Biochemist: Which surface of the YejG-like protein, an Enterobacterales target, does this 94-residue minibinder cover?
The target sequence is: MLNTLQNSVVHRLPQSYRWCTGHVGLALEPLALNRLNSDDDLIGLRLLSHNGAGAWEIMQKIEATLAEIQLMCSVVEWEGEPCLFVHRADESATTCRLKNFGVGIAEPFLSERPARL
The starting binder is: DREAALAEFFRREFVEFFANMYARFRGSSDPETRRFIVDYQLDYLRDMEGVMARLSGGPAVDPAKIEELFAMLREIARTGDEALMAEALRLVQQ

Backbone model:
Amino acid sequence: MLNTLQNSVVHRLPQSYRWCTGHVGLALEPLALNRLNSDDDLIGLRLLSHNGAGAWEIMQKIEATLAEIQLMCSVVEWEGEPCLFVHRADESATTCRLKNFGVGIAEPFLSERPARL
Amino acid sequence: DREAALAEFFRREFVEFFANMYARFRGSSDPETRRFIVDYQLDYLRDMEGVMARLSGGPAVDPAKIEELFAMLREIARTGDEALMAEALRLVQQ
């Protein structure tokens, strides 16, 4: 059976974030773009393929697939849209999981890197 | 043991992902669609390398297999060779 996440597309937000009080799902604050990355920083994903209540449903399903493999994540409203936040340390596991469900990641990486030259 | 559970999970997902991509590759005669599938597989392998770098209990997938798959996929991207894609799937399933 085809899963309901197929053909969904997400975009990686350009900044890193942290929870203002250390409590997951509370207010976020963006981190300066020029500071060194930390494994504890949060990476944000925004849904491009759906809007409104449908967007919340899709993002919450994505959150559930990550929770199944015990990744710490949360969907919260950011700038009027549901966004998923995970730790930078879990970025690769998150993208593997999403690709396995057929979820596209539409962030063009600014620094070009040859995959294996 | 969380690390061992993640390694086993991603080992199984790796096989499932490539099986799905092979089916989509065979099911399309459009060269642009076939090229997209190969690029998607290459991106997945890079993500899997990142997963393996984070697992302290050992790699989810044999690194030598990953290197061989990169080489095969680059050739498939150049040639569209369906037989070589079938070989790649067989390697994944070992």
């Amino acid at each position: 059976m085809l899963n309901t996440l197929q053909n969904s597309v997400v975009h990686r937000l350009p900044q890193s974030y942290r929870w203002c009080t250390g409590h997951v799902g509370l207010a976020l604050e963006p981190l300066a773009l020029n500071r060194l990355n930390s494994d504890d920083d949060l990476i944000g994903l925004r849904l491009l393929s759906h809007n409104g209540a449908g967007a919340w449903e899709i993002m919450q399903k994505i959150e559930a697939t990550l929770a199944e493999i015990q990744l710490m994540c949360s969907v919260v409203e950011w700038e009027g849209e549901p966004c998923l936040f995970v730790h930078r340390a879990d970025e690769s596991a998150t993208t593997c999981r999403l690709k396995n469900f057929g979820v596209g990641i539409a962030e063009p990486f600014l620094s070009e890197r040859p995959a294996r030259l | 043991d969380r690390e061992a559970a993640l390694a086993e999970f991603f080992r199984r997902e790796f096989v499932e992902f490539f099986a799905n991509m092979y089916a989509r590759f065979r099911g399309s005669s459009d060269p642009e669609t076939r090229r997209f599938i190969v690029d998607y597989q290459l991106d997945y392998l890079r993500d899997m390398e990142g997963v393996m770098a984070r697992l302290s209990g050992g790699p989810a997938v044999d690194p030598a297999k990953i290197e061989e798959l990169f080489a095969m996929l680059r050739e498939i991207a150049r040639t569209g060779d369906e037989a070589l894609m079938a070989e790649a799937l067989r390697l994944v399933q070992q």

Structural biologist: Mostly a helical stretch from S92 to N100, plus I69 and nearby loops. Binder helix 1 lays L6, F9 and F10 against target I69, and F17 against K99 and N100. Helix 2 sets Y44 and M48 on target C96, and V51 on S92 and A93. All structures and binding effects here are model predictions, and experiments might show otherwise.

Biochemist: What does the first trial, F17V/E67Y in the binder, do?

Structural biologist: Computed binding goes down sharply, and the binder has no reliable placement. In the parent sequence, meaning the best design so far, F17 covers target K99 and N100, while E67 in helix 3 makes no lasting contact. Valine has less reach and suits helices poorly, which may matter, but the two mutations cannot be separated.

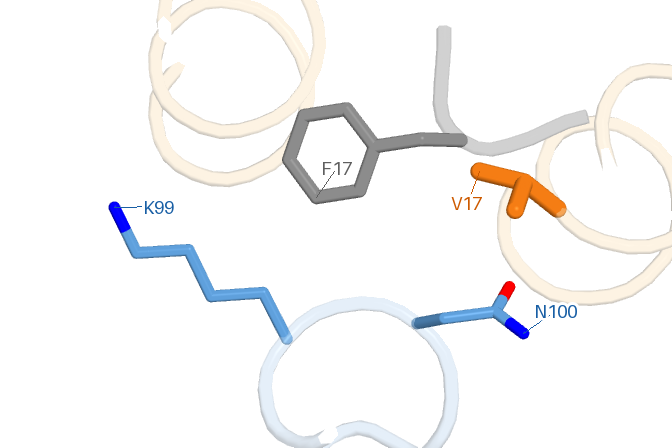
F17V is shown beside target K99 and N100, with the old side chain gray, the new one orange and target residues blue. Throughout, dashed lines are the polar contacts of just the one model drawn; some don't hold up in repeat predictions, and the text doesn't count them.

Biochemist: How does E75R fare?

Structural biologist: It comes out far ahead in the prediction and becomes the parent sequence. Neither residue at this helix 3 position holds a target contact. Elsewhere, binder A5 settles against target I69 and Q70, and F9 against C96, while F10 leaves I69 and A93, and Y40 loses a hydrogen bond to the K99 backbone. The charge reversal may act indirectly; the contacts do not explain so large a gain.

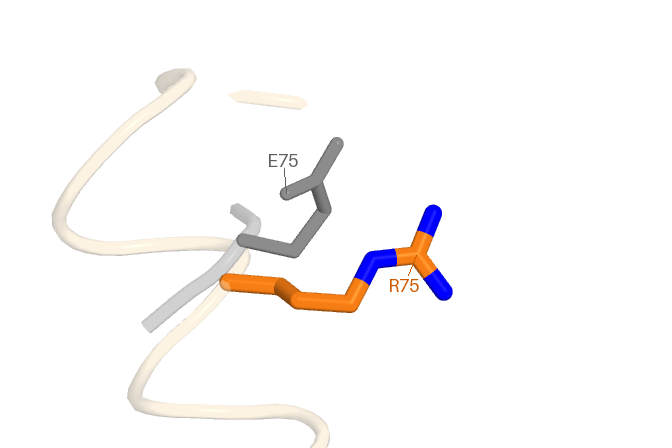
E75R is shown, with no target residue near enough to draw.

Biochemist: And F36Y/D47N, both in helix 2?

Structural biologist: The calculation favors the pair, so both are carried forward. F36 had no stable contact, and Y36 only grazes target G104. N47 does what D47 did, hydrogen bonding to target S92 and resting against S92 and T95, so that role apparently needs no charge. Binder Y40 regains its bond to the K99 backbone, and D43 now lies against K99. Neither mutation can take the credit alone.

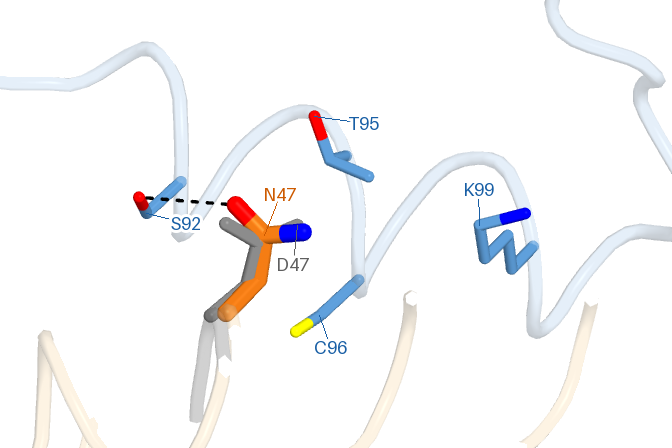
D47N is shown with target S92, T95, C96 and K99.

Biochemist: What happens with F9A?

Structural biologist: Computed binding stays about level, and the parent sequence stands. F9 in helix 1 spanned target I69, C96, R97 and N100, whereas alanine reaches only I69. Binder L6 and F10 move onto I69 and R2 bonds to the Q70 backbone, although A5 leaves I69 and Y44 leaves N100. The neighbors may be compensating for the missing ring.

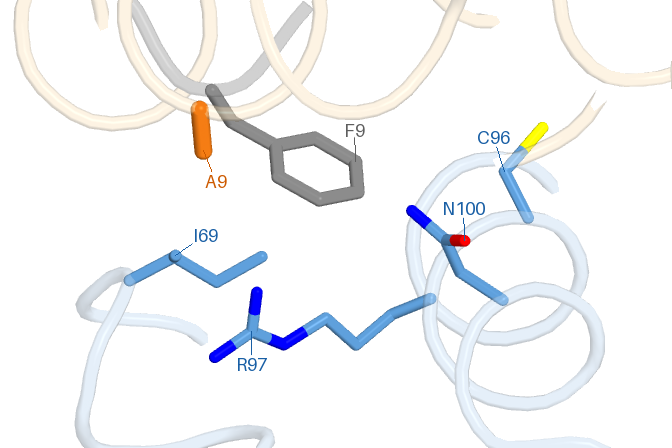
F9A is shown with target I69, C96, R97 and N100.

Biochemist: Where does Y40N/G50I land?

Structural biologist: It comes out ahead in the prediction, and both helix 2 mutations join the parent sequence. Y40 lay against target K99 and bonded to the backbone of K99 and V103; the smaller N40 still hydrogen bonds to K99. I50 rests on target S92, where glycine offered no side chain, and replacing glycine may also steady the helix.

The binder shifts as well. Its R2 trades a salt bridge with target D90 for a hydrogen bond to Q70, E13 meets N100, M48 meets C96, and A5 leaves I69 and Q70. Either mutation could be responsible.

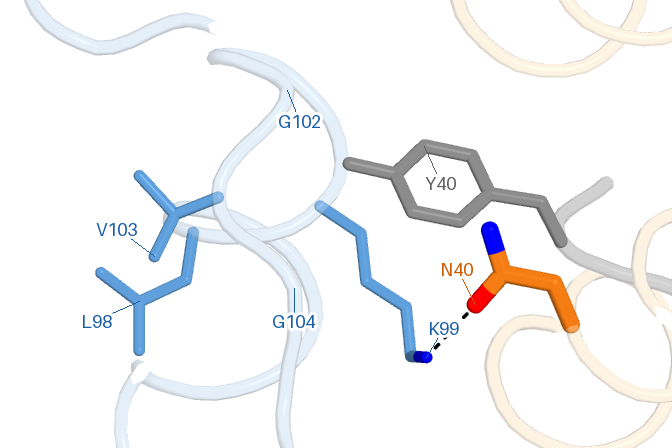
Y40N is shown with target L98, K99, G102, V103 and G104.

Biochemist: What about A5V/D39L?

Structural biologist: That is strongly disfavored by the calculation, with no dependable binding arrangement. Binder A5 in helix 1 had no persistent contact, and the binder's D39 in helix 2 only brushed target R113. Leucine might remove a useful negative charge near that arginine, but such sparse contacts explain little.

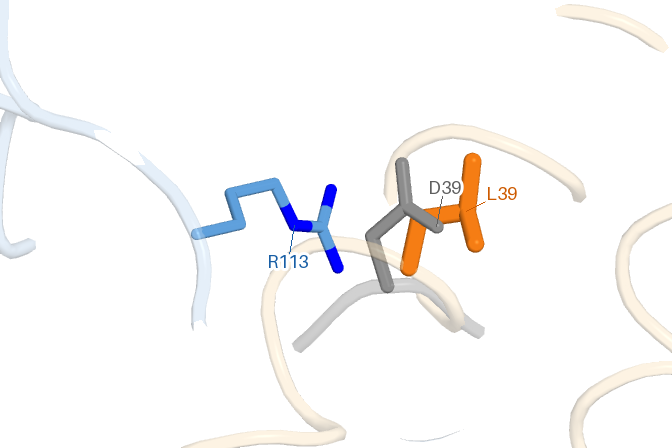
D39L, superimposed on the parent sequence's pose, is shown near target R113.

Biochemist: How does R2T/R54V do?

Structural biologist: Computed binding drops steeply, and the model cannot place the binder with confidence. R2 in helix 1 hydrogen bonded to target Q70, while R54 in helix 2 skimmed the target's D39 and A89. Both mutations replace long, charged side chains with short, beta-branched ones. Reach, charge or helix stability could be at issue, at either site.

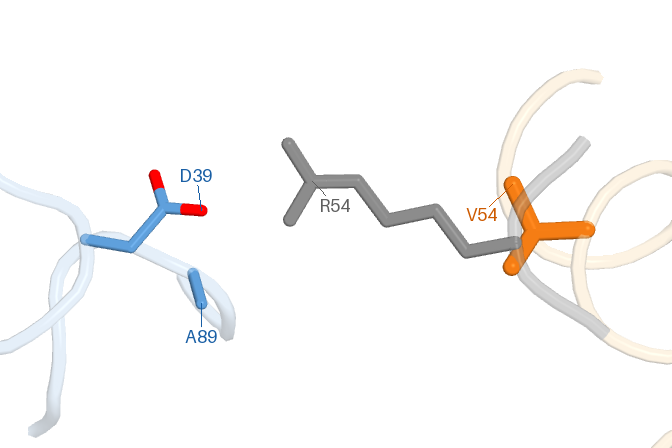
R54V, overlaid on the parent sequence's pose, is shown with target D39 and A89.

Biochemist: And R2Q/F17Y?

Structural biologist: The prediction is essentially a tie, so neither is kept. Q2 only grazes target Q70, suggesting that the arginine's hydrogen bond is dispensable. Y17 still lies against K99, though no longer N100. Binder Y36 and N40 pick up target F109, and N40 also leans on K99. Tyrosine preserves a flat ring against the lysine's hydrocarbon stem, which may be why it is tolerated.

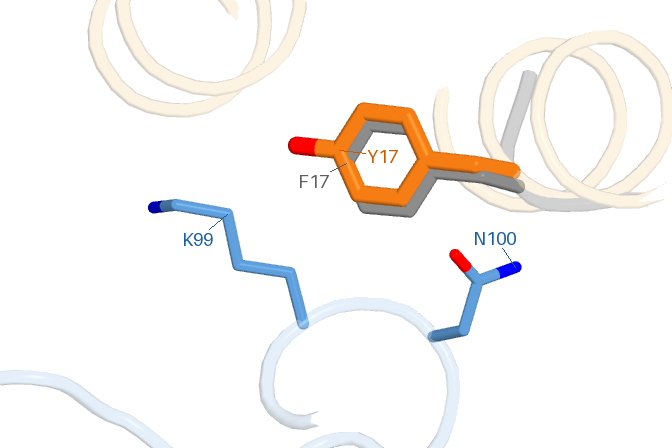
F17Y is shown with target K99 and N100.

Biochemist: What does Y44T do by itself?

Structural biologist: It falls far behind in the prediction and leaves no trustworthy pose. Y44 in helix 2 covered target C96, K99 and N100 and hydrogen bonded to N100. Threonine keeps a hydroxyl but lacks the ring's surface and length. Since this is a single mutation, the loss belongs to position 44, and I infer that the tyrosine anchors the interface.

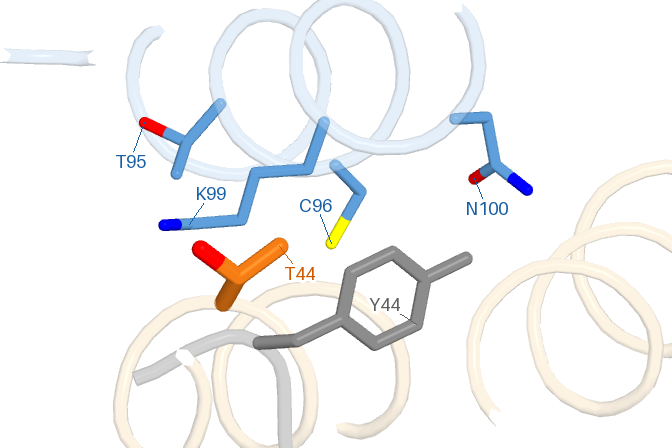
Y44T, laid onto the parent sequence's pose, is shown with target T95, C96, K99 and N100.

Biochemist: What is the result for F17T/I50W?

Structural biologist: Computed binding goes down by a wide margin. T17 hardly reaches target N100 and gives up K99. W50 keeps S92 and extends to P114, but the binder shifts, its R2 losing the bond to Q70 and its E13 losing hold of N100. The missing ring at 17, the added bulk at 50, or both could be to blame.

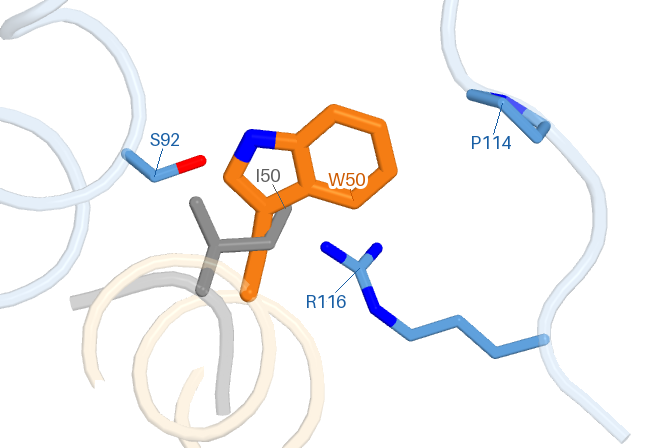
I50W is shown with target S92, P114 and R116.

Biochemist: And F17K/V51S?

Structural biologist: The calculation heavily disfavors it and finds no convincing placement. Lysine replaces the ring that covered target K99 and N100, potentially putting like charges together. V51 in helix 2 sat snugly on target S92 and A93, and serine offers those small residues less nonpolar surface. Both explanations are plausible, and neither is isolated.

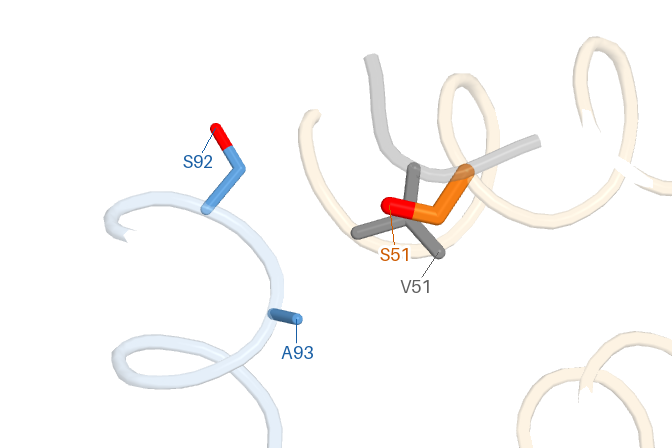
V51S, superimposed on the parent sequence's pose, is shown with target S92 and A93.

Biochemist: Does R74T change anything?

Structural biologist: Computed binding hardly moves, and the parent sequence stays. R74 in helix 3 only brushed target R116, and threonine makes no lasting contact. The position seems peripheral.

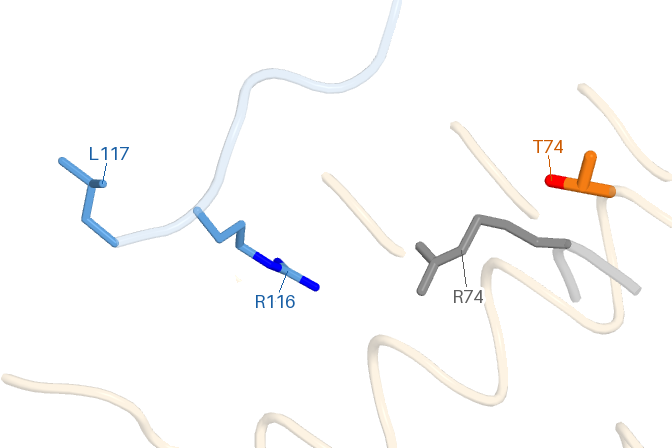
R74T is shown with target R116 and L117.

Biochemist: How about F9M/E67R?

Structural biologist: It comes out roughly even in the prediction and is not adopted. M9 keeps target I69 but loses R97, echoing the tolerance for alanine there. Binder E67 had by now formed a salt bridge with target R116, which R67 gives up, and the pose shifts. That bridge looks expendable, at least in this pairing.

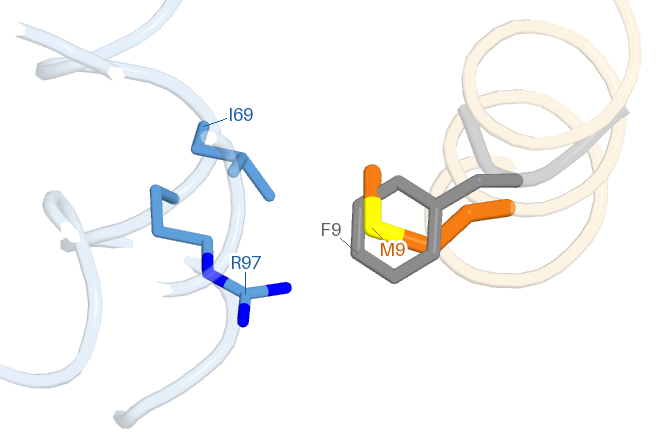
F9M is shown with target I69 and R97.

Biochemist: What comes of D43Y/E49Q?

Structural biologist: Computed binding plunges, with no reliable pose. Both helix 2 residues were paired with positive charges on the target: D43 lay against K99 and formed a salt bridge with it, and E49 bridged to R116. Neither replacement is charged, and tyrosine adds bulk. Lost charge pairing is a reasonable inference, though I cannot say which site matters more.

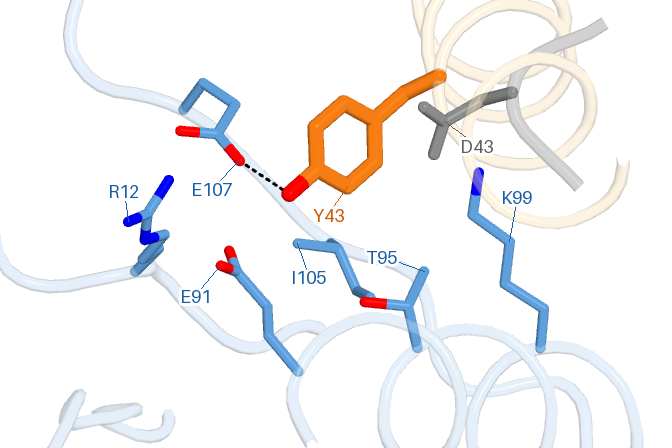
D43Y is shown with target R12, E91, T95, K99, I105 and E107.

Biochemist: And F17L/E49Y?

Structural biologist: This pair ends up far behind in the prediction, again without a credible placement. Leucine is hydrophobic but lacks the flat face F17 presented to target K99 and N100, and tyrosine cannot reproduce E49's salt bridge to R116. Each position has appeared in other losing pairs, so both remain suspects.

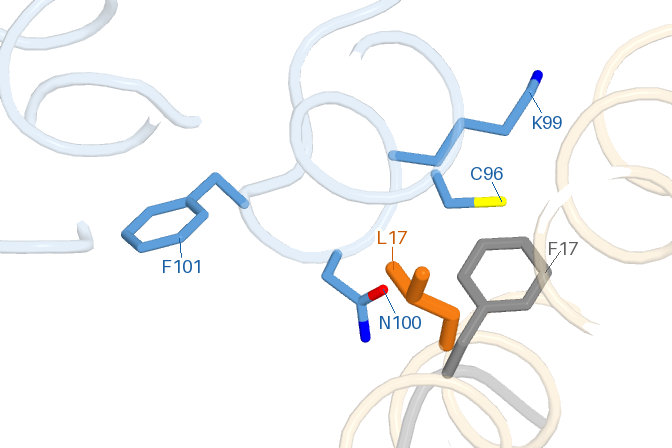
F17L, overlaid on the parent sequence's pose, is shown with target C96, K99, N100 and F101.

Biochemist: What does A5V do alone?

Structural biologist: Computed binding is about unchanged, so it is not kept. Neither alanine nor valine holds a target contact, although binder R2 now also rests against Q70. This points to D39L as the likely cause of the loss with A5V/D39L, unless the two act only in combination.

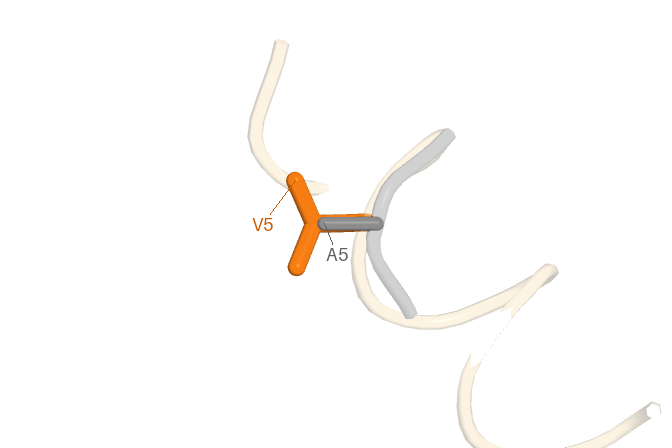
A5V is shown, with no target residue close enough to draw.

Biochemist: Which design is best overall?

Structural biologist: The one carrying F36Y/Y40N/D47N/G50I/E75R. It comes out far ahead of the start in the prediction, with a confidently modelled interface.
Its sequence is: DREAALAEFFRREFVEFFANMYARFRGSSDPETRRYIVDNQLDYLRNMEIVMARLSGGPAVDPAKIEELFAMLRRIARTGDEALMAEALRLVQQ

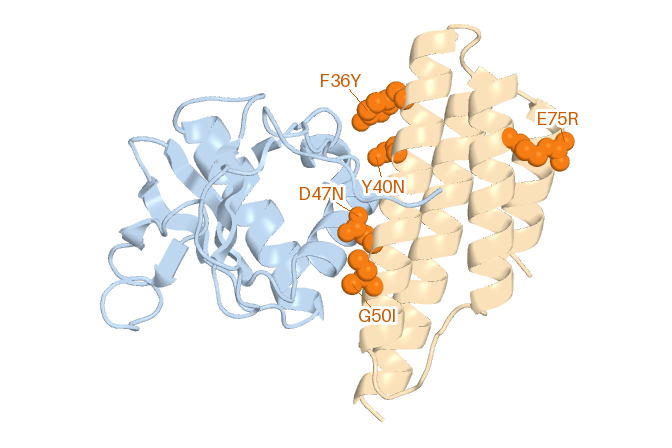
The final complex is shown with the target pale blue, the binder pale orange and the side chains that differ from the start as orange spheres.

Biochemist: So what does this target want from a binder?

Structural biologist: The predictions favor aromatic cover over target C96, K99 and N100. Binder Y44 has the clearest support. A ring at 17 also looks preferred, although every mutation there came with another. They favor acidic side chains at binder 43 and 49, facing target K99 and R116, and probably at 39, near R113. The best design also places the polar amides N40 and N47 at target K99 and S92, and the moderately sized hydrophobic I50 and V51 over S92 and A93. Arginine at 75 is favored without any direct contact.

Binder positions 5, 9 and 74 tolerate the changes tried. The predictions argue against trading Y44 for a small residue and, less certainly because those mutations came in pairs, against removing the ring at 17, neutralizing the helix 2 acids at 39, 43 and 49, putting tryptophan at 50 or serine at 51, or shortening R2 and R54 together.